# Reshaping a nanobody against an archaeal phage tail assembly protein

The target, a phage tail assembly protein from an archaeon: MGSLERFLGKSKEIVIDGDKITLQPLKVKEMAEFNIKEPTPEQENALVKAMINLSIFGTSDKEIDELPLSVALQLIEEISKFNGFTDERVTKITEALRKRKSGK

The starting nanobody, numbered sequentially along the chain like the target: DVQLVESGGGLVQPGGSLRLSCAASGDLSTFNIAGWYRQAPGKQRELVATILTSGLPNYADSVKGRFTISRDNAKNTVYLQMNSLRPEDTAVYYCNARRKTESGDTDEYWGQGTLVTVSS

The predicted pose of the binder on its target:
Amino acid sequence: MGSLERFLGKSKEIVIDGDKITLQPLKVKEMAEFNIKEPTPEQENALVKAMINLSIFGTSDKEIDELPLSVALQLIEEISKFNGFTDERVTKITEALRKRKSGK
Amino acid sequence: DVQLVESGGGLVQPGGSLRLSCAASGDLSTFNIAGWYRQAPGKQRELVATILTSGLPNYADSVKGRFTISRDNAKNTVYLQMNSLRPEDTAVYYCNARRKTESGDTDEYWGQGTLVTVSS
Repeated sequence: MGSLERFLGKSKEIVIDGDKITLQPLKVKEMAEFNIKEPTPEQENALVKAMINLSIFGTSDKEIDELPLSVALQLIEEISKFNGFTDERVTKITEALRKRKSGK
Repeated sequence: DVQLVESGGGLVQPGGSLRLSCAASGDLSTFNIAGWYRQAPGKQRELVATILTSGLPNYADSVKGRFTISRDNAKNTVYLQMNSLRPEDTAVYYCNARRKTESGDTDEYWGQGTLVTVSS
């Protein structure tokens, strides 16, 4: 890891609805462990919560479940942008969130 | 400082079952990911299964359909139910738990391992 050390620990500050939030990068190891082929909507929702939990210190599943949808979508968009996710992946994730809200 | 203690290993015949337990000395719910890894003699340690705080599991292809990971946060324990065991599952099994710190570093803890031997 020595030659790649300059890339470690680089966080990003974002602003959502006037509040400052610090994002930590998702790590390659974390992404490999979330590799579920063709996840169900329930699995995708759990993966979304994991993305937020790993990106923002001190969050819980219960806090995330109580977020307004608009805030959750903004967080996912910012996390995805920070980590370089493709537009297709972002669309899949946000559709899972919208489907969860509409199907309940 | 969290300690992880595995139990439930032993000798079993092919086709048999074992249930591994990993007791955490601290609050397991603070860990984003917990899981089981294994290391056979002369091989690198490999992932067996992970489980998120939500209960979502992920499995290595070699164990899908045969192994089930679960967690009981109230008991601070992670379980691995191993069914249809094969000689190739023989290994030392290690419990692992990880959490992201505020600075973005990872706190990672390992148990001492429990031996599983699958042999006729």

The site has a charged half and a greasier half. The nanobody's CDR3 meets target Lys27, Lys29, Glu30 and Glu33, while CDR2 lies against target Phe34, Ile36, Ala46, Leu47 and Ala50. CDR1 touches target Leu54, and framework Tyr37 hydrogen-bonds to target Glu33.

All structures and binding effects here are computed predictions, not measurements. Each mutant is made from the running best and compared with it.

## 1. R98Q, S103V and G104S

In CDR3, Arg98 forms a salt bridge with target Glu33 and lies against target Lys29. Binder Ser103 grazes target Gln24, and the Gly104 backbone hydrogen-bonds to target Lys27. Predicted affinity decreases. The mutant cannot be placed reliably, so the missing arginine charge is only one plausible cause.

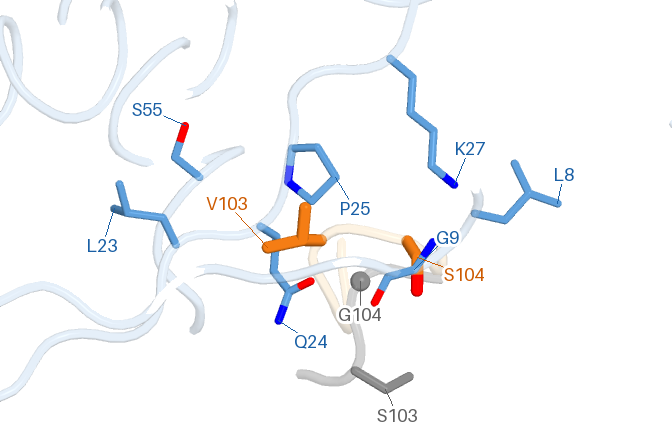
S103V and G104S overlaid on the earlier pose near target Gln24 and Lys27, with old side chains gray, new ones orange and target residues blue. Only one of the repeated predictions is pictured each time, with dashes for its possible hydrogen bonds; the text follows the consensus of the predictions, so the two can differ.

## 2. N58H

Asn58 in CDR2 hydrogen-bonds to the backbone of target Glu33. Histidine is predicted to impair binding. No dependable complex emerges, but a ring may be too bulky so close to the target's main chain.

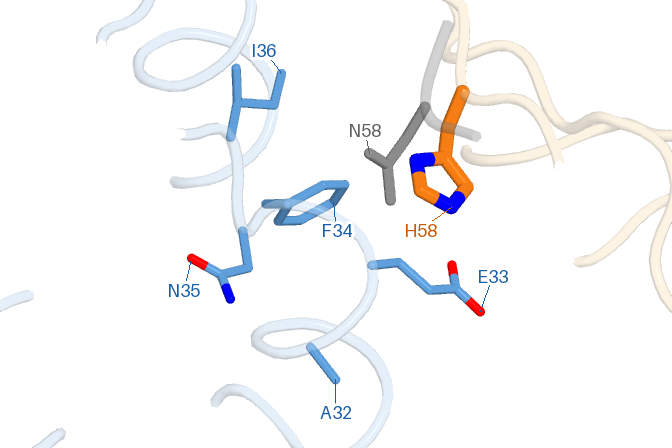
N58H beside target Glu33, Phe34 and Asn35.

## 3. L52V, L56T and K100D

In CDR2, Leu52 rests on target Phe34 and Ala50, and Leu56 on target Ile36, Gln43, Ala46 and Leu47. Lys100 in CDR3 pairs with target Glu30. This mutant is a poorer predicted binder, with an uncertain binding mode. Shortened hydrophobic side chains could be responsible, as could an acid facing that glutamate.

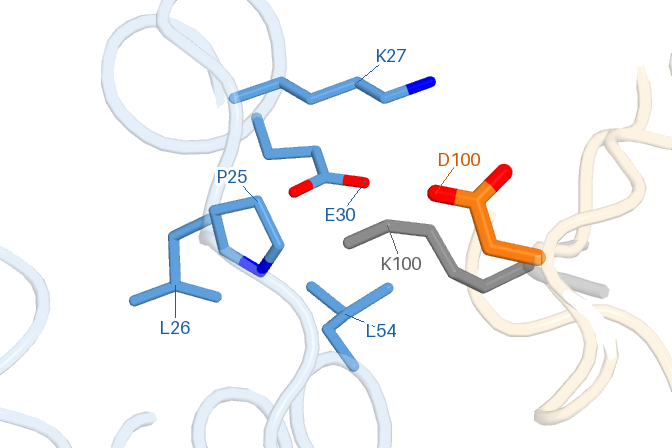
K100D overlaid on the earlier pose near target Lys27, Glu30 and Leu54.

## 4. N58Y

Tyrosine now replaces binder Asn58, the partner of the target's Glu33 backbone. The predicted effect is negative. There is no trustworthy model of the contacts, though a second unfavorable ring suggests limited room.

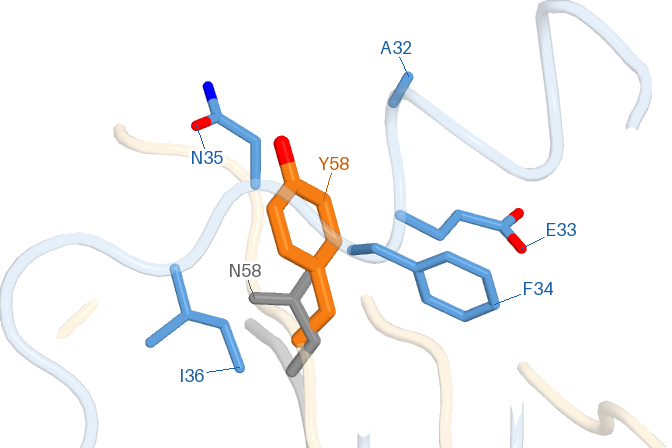
N58Y beside target Glu33, Phe34 and Ile36.

## 5. K100R

Besides pairing with target Glu30, binder Lys100 leans on target Lys27 and hydrogen-bonds to the backbones of target Pro25 and Leu54. Predicted affinity increases greatly, and this mutant becomes the running best.

Arg100 keeps all those interactions and adds packing against target Leu54. Its broad, flat guanidinium probably spans the acid and the backbone carbonyls better than a single amine can. That apparently outweighs its closeness to the positive target Lys27 and the loss of binder Thr50's packing against target Glu33.

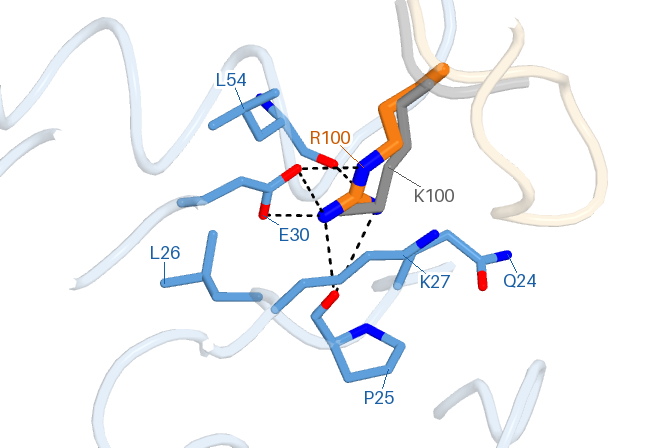
K100R among target Pro25, Lys27, Glu30 and Leu54.

## 6. D105L

Asp105 in CDR3 only brushes target Lys27. With leucine, predicted binding is essentially unchanged, and the substitution is not kept. Leu105 reaches target Leu8, and binder Arg100 and Thr101 gain hydrogen bonds to target Gln24, but binder Thr106 loses its bond to target Lys27. The changes may simply cancel.

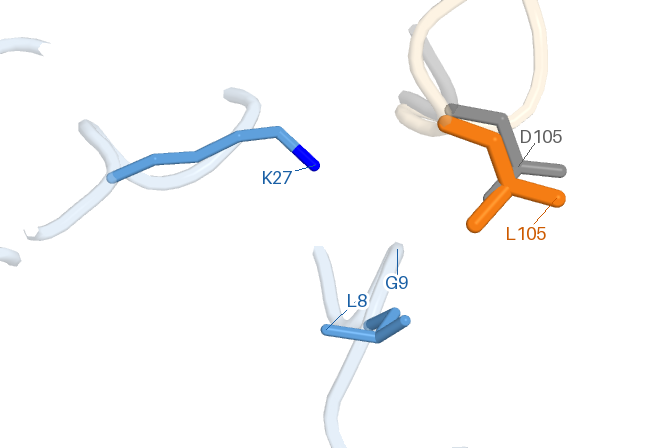
D105L near target Leu8, Gly9 and Lys27.

## 7. T50G, T53E and N58S

All three sit in CDR2: Thr50 grazes target Glu33, Thr53 hydrogen-bonds to target Asp61, and Asn58 holds the target's Glu33 backbone. Together they are predicted to improve binding and are carried forward.

Ser58 keeps the backbone bond and adds packing against target Phe34, consistent with a preference for small residues there. Gly50 makes little contact. Glu53 hydrogen-bonds to target Asn53 and the Asp61 backbone, though this brings two acids together. Binder Asn32 and Gly104 each lose a hydrogen bond. No single substitution can be credited.

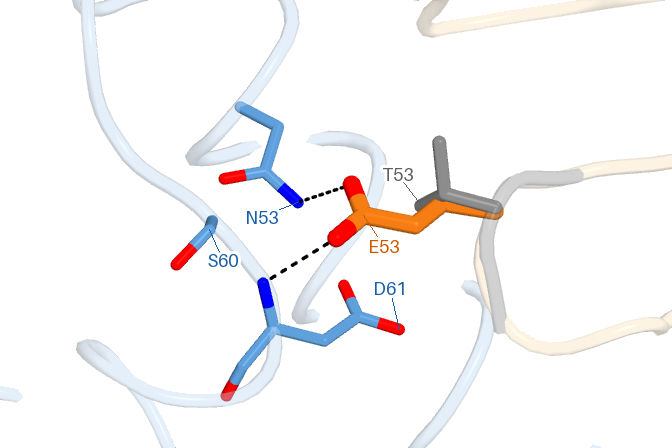
T53E beside target Asn53, Ser60 and Asp61.

## 8. N32T, I51L and T101Q

Asn32 in CDR1 lies against target Leu54, while Ile51 in CDR2 and Thr101 in CDR3 skim target Phe34 and Phe57, respectively. Predicted binding is sharply reduced. The new residues make much the same contacts, which leaves the size of the drop largely unexplained. Binder Arg100 does lose its bond to the target's Pro25 backbone, perhaps reflecting a shifted loop.

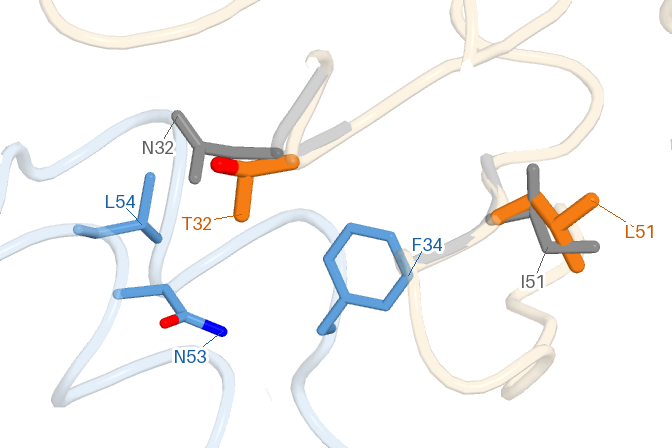
N32T and I51L with target Phe34, Asn53 and Leu54.

## 9. L52N, G104S and T106R

Binder Leu52 covers target Phe34 and Ala50. In CDR3, Gly104 lightly touches target Gln24 and Lys27, and Thr106 hydrogen-bonds to that lysine. The result is a far poorer predicted binder with no reliable placement. A polar amide on a hydrophobic patch and an arginine near a lysine are both plausible liabilities.

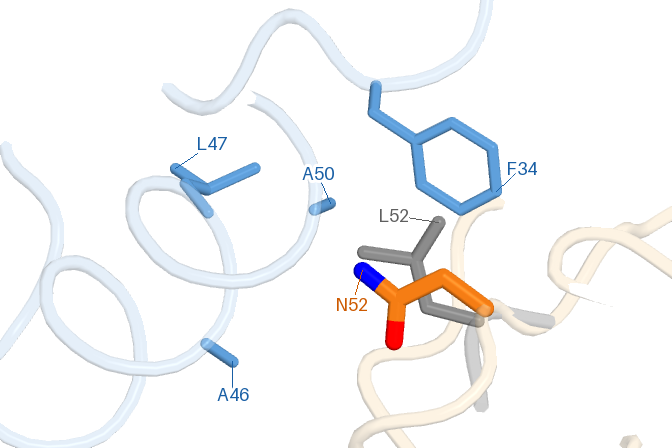
L52N overlaid on the earlier pose near target Phe34, Leu47 and Ala50.

## 10. E53H, S54H and L56A

In CDR2, Glu53 bonds to target Asn53 and Asp61, the Ser54 backbone also bonds to that aspartate, and Leu56 nestles among target Ile36, Gln43, Ala46 and Leu47. The predicted effect is strongly negative.

His53 keeps the bond to target Asn53 and His54 reaches target Ala46, Lys49 and Asp61, but Ala56 hardly meets the target. Binder Arg100 also stops packing against target Leu54. Losing the leucine's buried surface is a likely cost, although the histidines may contribute.

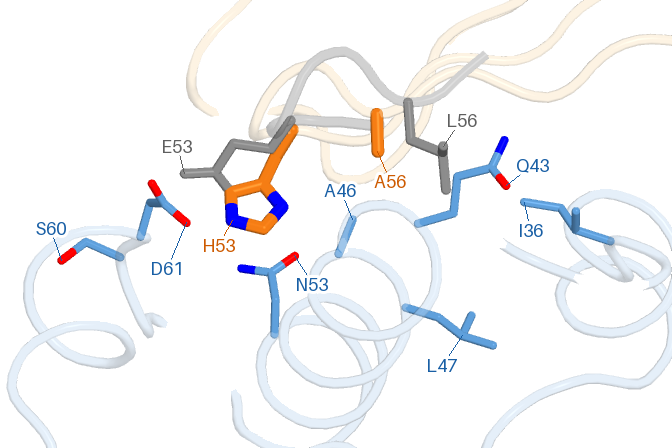
L56A and E53H with target Ile36, Gln43, Ala46, Leu47, Asn53 and Asp61.

## 11. E53S, P57M and D105L

Binder Glu53 bonds to target Asn53 but presses against the like-charged target Asp61. Pro57 in CDR2 grazes target Phe34, and Asp105 in CDR3 has no steady partner. Predicted affinity increases, giving a new running best.

Ser53 keeps the bond to target Asn53 without the repulsion, Leu105 settles on target Leu8, and Met57 stays peripheral. Binder Asn32 and Ser54 gain hydrogen bonds to target Asn53 and the Ala46 backbone, respectively, while binder Leu52 and Thr106 each give up a contact. D105L alone was neutral earlier, so relief of the acid pairing is an attractive but unproven explanation.

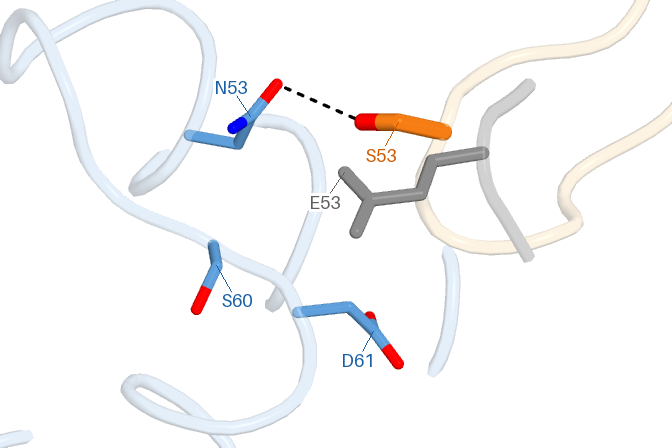
E53S beside target Asn53, Ser60 and Asp61.

## 12. L28I, A34L and G50T

Leu28 and Ala34 in CDR1 make no lasting target contact, and Gly50 in CDR2 just reaches target Phe34. The combination is predicted to impair binding. Both CDR1 positions remain off the interface. Thr50 lies against target Glu33, while binder Ser58 loses its packing against target Phe34. That exchange may matter, or the larger Leu34 may crowd the nanobody's own fold.

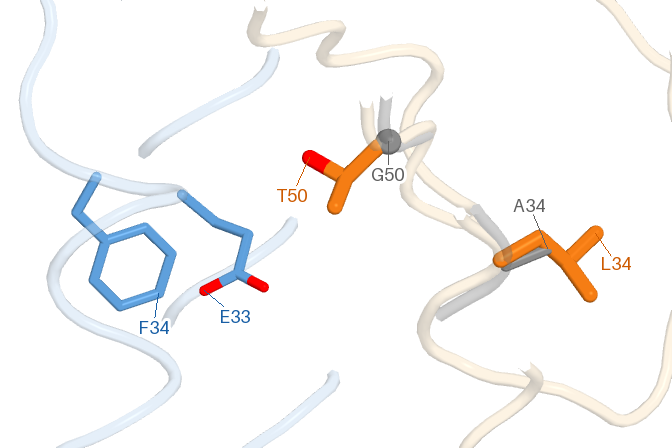
G50T and A34L with target Glu33 and Phe34.

## 13. S53G, S54H and R98N

Binder Ser53 bonds to target Asn53, binder Ser54 fits against target Ala46, Lys49 and Ala50, and binder Arg98 pairs with target Glu33. Predicted affinity decreases steeply.

Gly53 loses its hydrogen bond, His54 trades a bond to the target's Ala46 backbone for one to Asp61, and Asn98 merely brushes target Lys29. The lost salt bridge is a natural suspect, since the first mutant also removed Arg98, but neither isolates it, and S54H also featured in an earlier large drop.

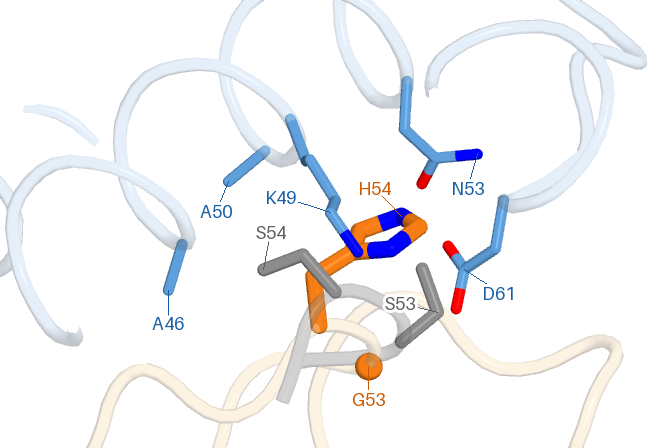
S54H and S53G among target Ala46, Lys49, Ala50, Asn53 and Asp61.

## 14. T106D

Thr106 in CDR3 now has only a glancing contact with target Lys27. Aspartate leaves predicted affinity about the same and is not adopted. It forms a salt bridge with that lysine but also approaches target Glu30, and binder Arg100 and Thr101 lose hydrogen bonds to target Pro25 and Gln24, respectively. On this mixed-charge surface, the new pair seems to cost as much as it earns.

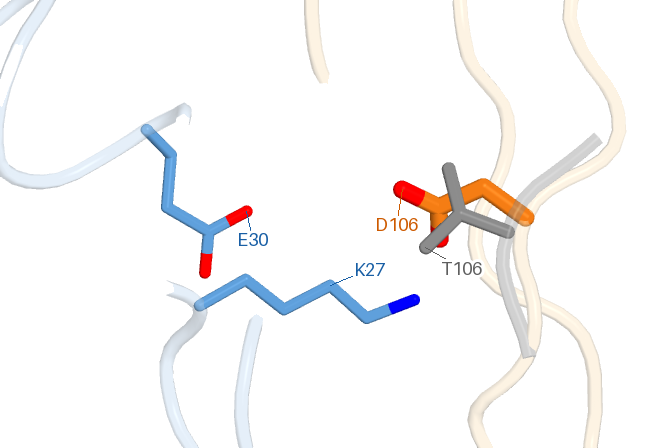
T106D with target Lys27 and Glu30.

## 15. L28I, G50T and L52F

Binder Leu28 is off the interface, while Gly50 grazes target Phe34 and Leu52 rests against it. The predicted effect is roughly neutral, so the running best stands. Phe52 spreads over target Glu33, Phe34, Ala50 and Leu54, and Thr50 meets target Glu33. However, binder Ile33 and Ser58 lose their packing against target Phe34, and framework Leu47 comes off target Glu33. Contact appears to be redistributed with no net benefit.

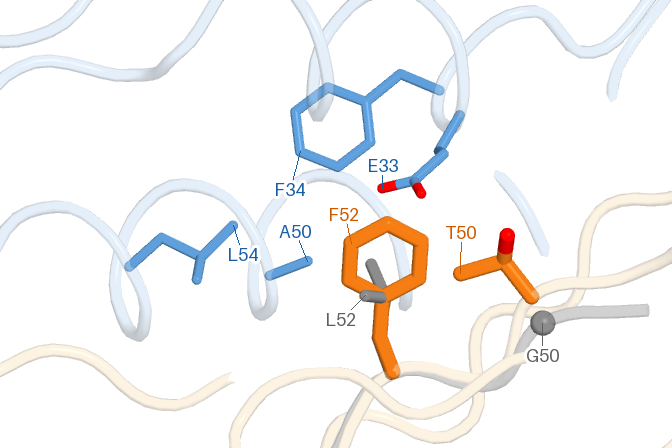
L52F and G50T with target Glu33, Phe34, Ala50 and Leu54.

## 16. G50T, L52F and R99Q

The same two CDR2 substitutions beside target Phe34 now accompany a change at Arg99, a CDR3 residue without a steady target partner. Predicted binding is again about unchanged, and nothing is carried forward. Thr50 and Phe52 repeat their contacts, with the same losses at binder Ile33 and Ser58. Gln99 stays clear of the target, suggesting that this position matters little to the interface.

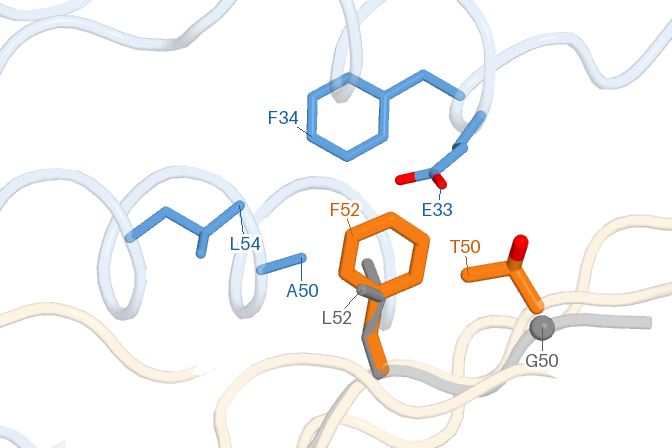
L52F and G50T beside target Glu33, Phe34, Ala50 and Leu54.

## 17. L52W

Binder Leu52, seated on target Phe34, becomes tryptophan. Predicted binding is reduced. The indole touches target Glu30, Glu33, Phe34 and Leu54, but Ile33 in CDR1 loses its packing against target Glu30, Phe34 and Leu54. The large ring probably displaces a neighbor that already covers this surface well.

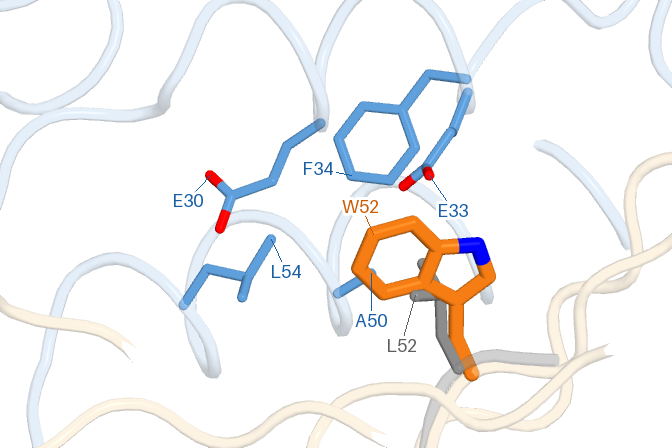
L52W among target Glu30, Glu33, Phe34, Ala50 and Leu54.

## The final design and what the target wants

The best design is mutant 11, a far better predicted binder than the start. It carries T50G, T53S (by way of glutamate), P57M, N58S, K100R and D105L, and its interface is modelled with confidence.

Its sequence: DVQLVESGGGLVQPGGSLRLSCAASGDLSTFNIAGWYRQAPGKQRELVAGILSSGLMSYADSVKGRFTISRDNAKNTVYLQMNSLRPEDTAVYYCNARRRTESGLTDEYWGQGTLVTVSS

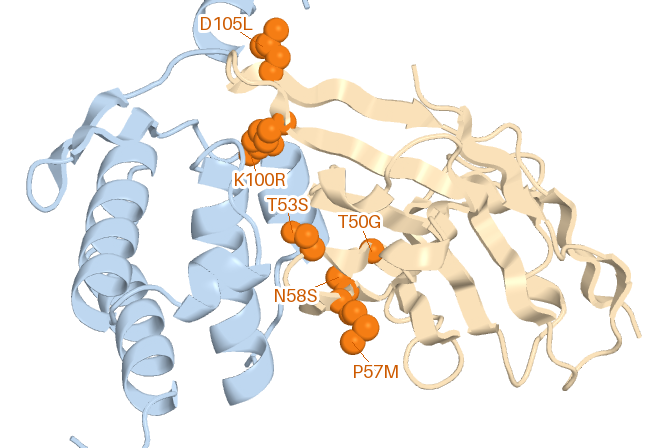
The whole final complex, with the target pale blue, the binder pale orange and side chains that differ from the start as orange spheres.

On the charged half, the predictions favor arginine at binder position 100, pairing with target Glu30 and bonding to the target's Pro25 and Leu54 backbones. It is the only substitution that improves predicted binding by itself. Around it, binder Arg98 and Tyr37 hold target Glu33, binder Glu108 pairs with target Lys29, and the CDR3 backbone bonds to target Gln24 and Lys27. Binder Leu105 adds contact with target Leu8, though it is neutral alone.

On the hydrophobic half, they favor aliphatic side chains at binder positions 33, 52 and 56, gathered around target Phe34. Phenylalanine at 52 is tolerated alongside G50T. Small hydrogen-bonding residues suit the edges, where binder Ser53, Ser54 and Ser58 meet target Asn53 and the target's Ala46 and Glu33 backbones, respectively.

The predictions argue most directly against histidine or tyrosine at binder position 58 and tryptophan at 52. Combined substitutions also caution against removing Arg98, shortening Leu56, or placing a polar residue at 52, histidine at 54 or an acid at 100. An added contact seems to bring little here if it displaces an existing one.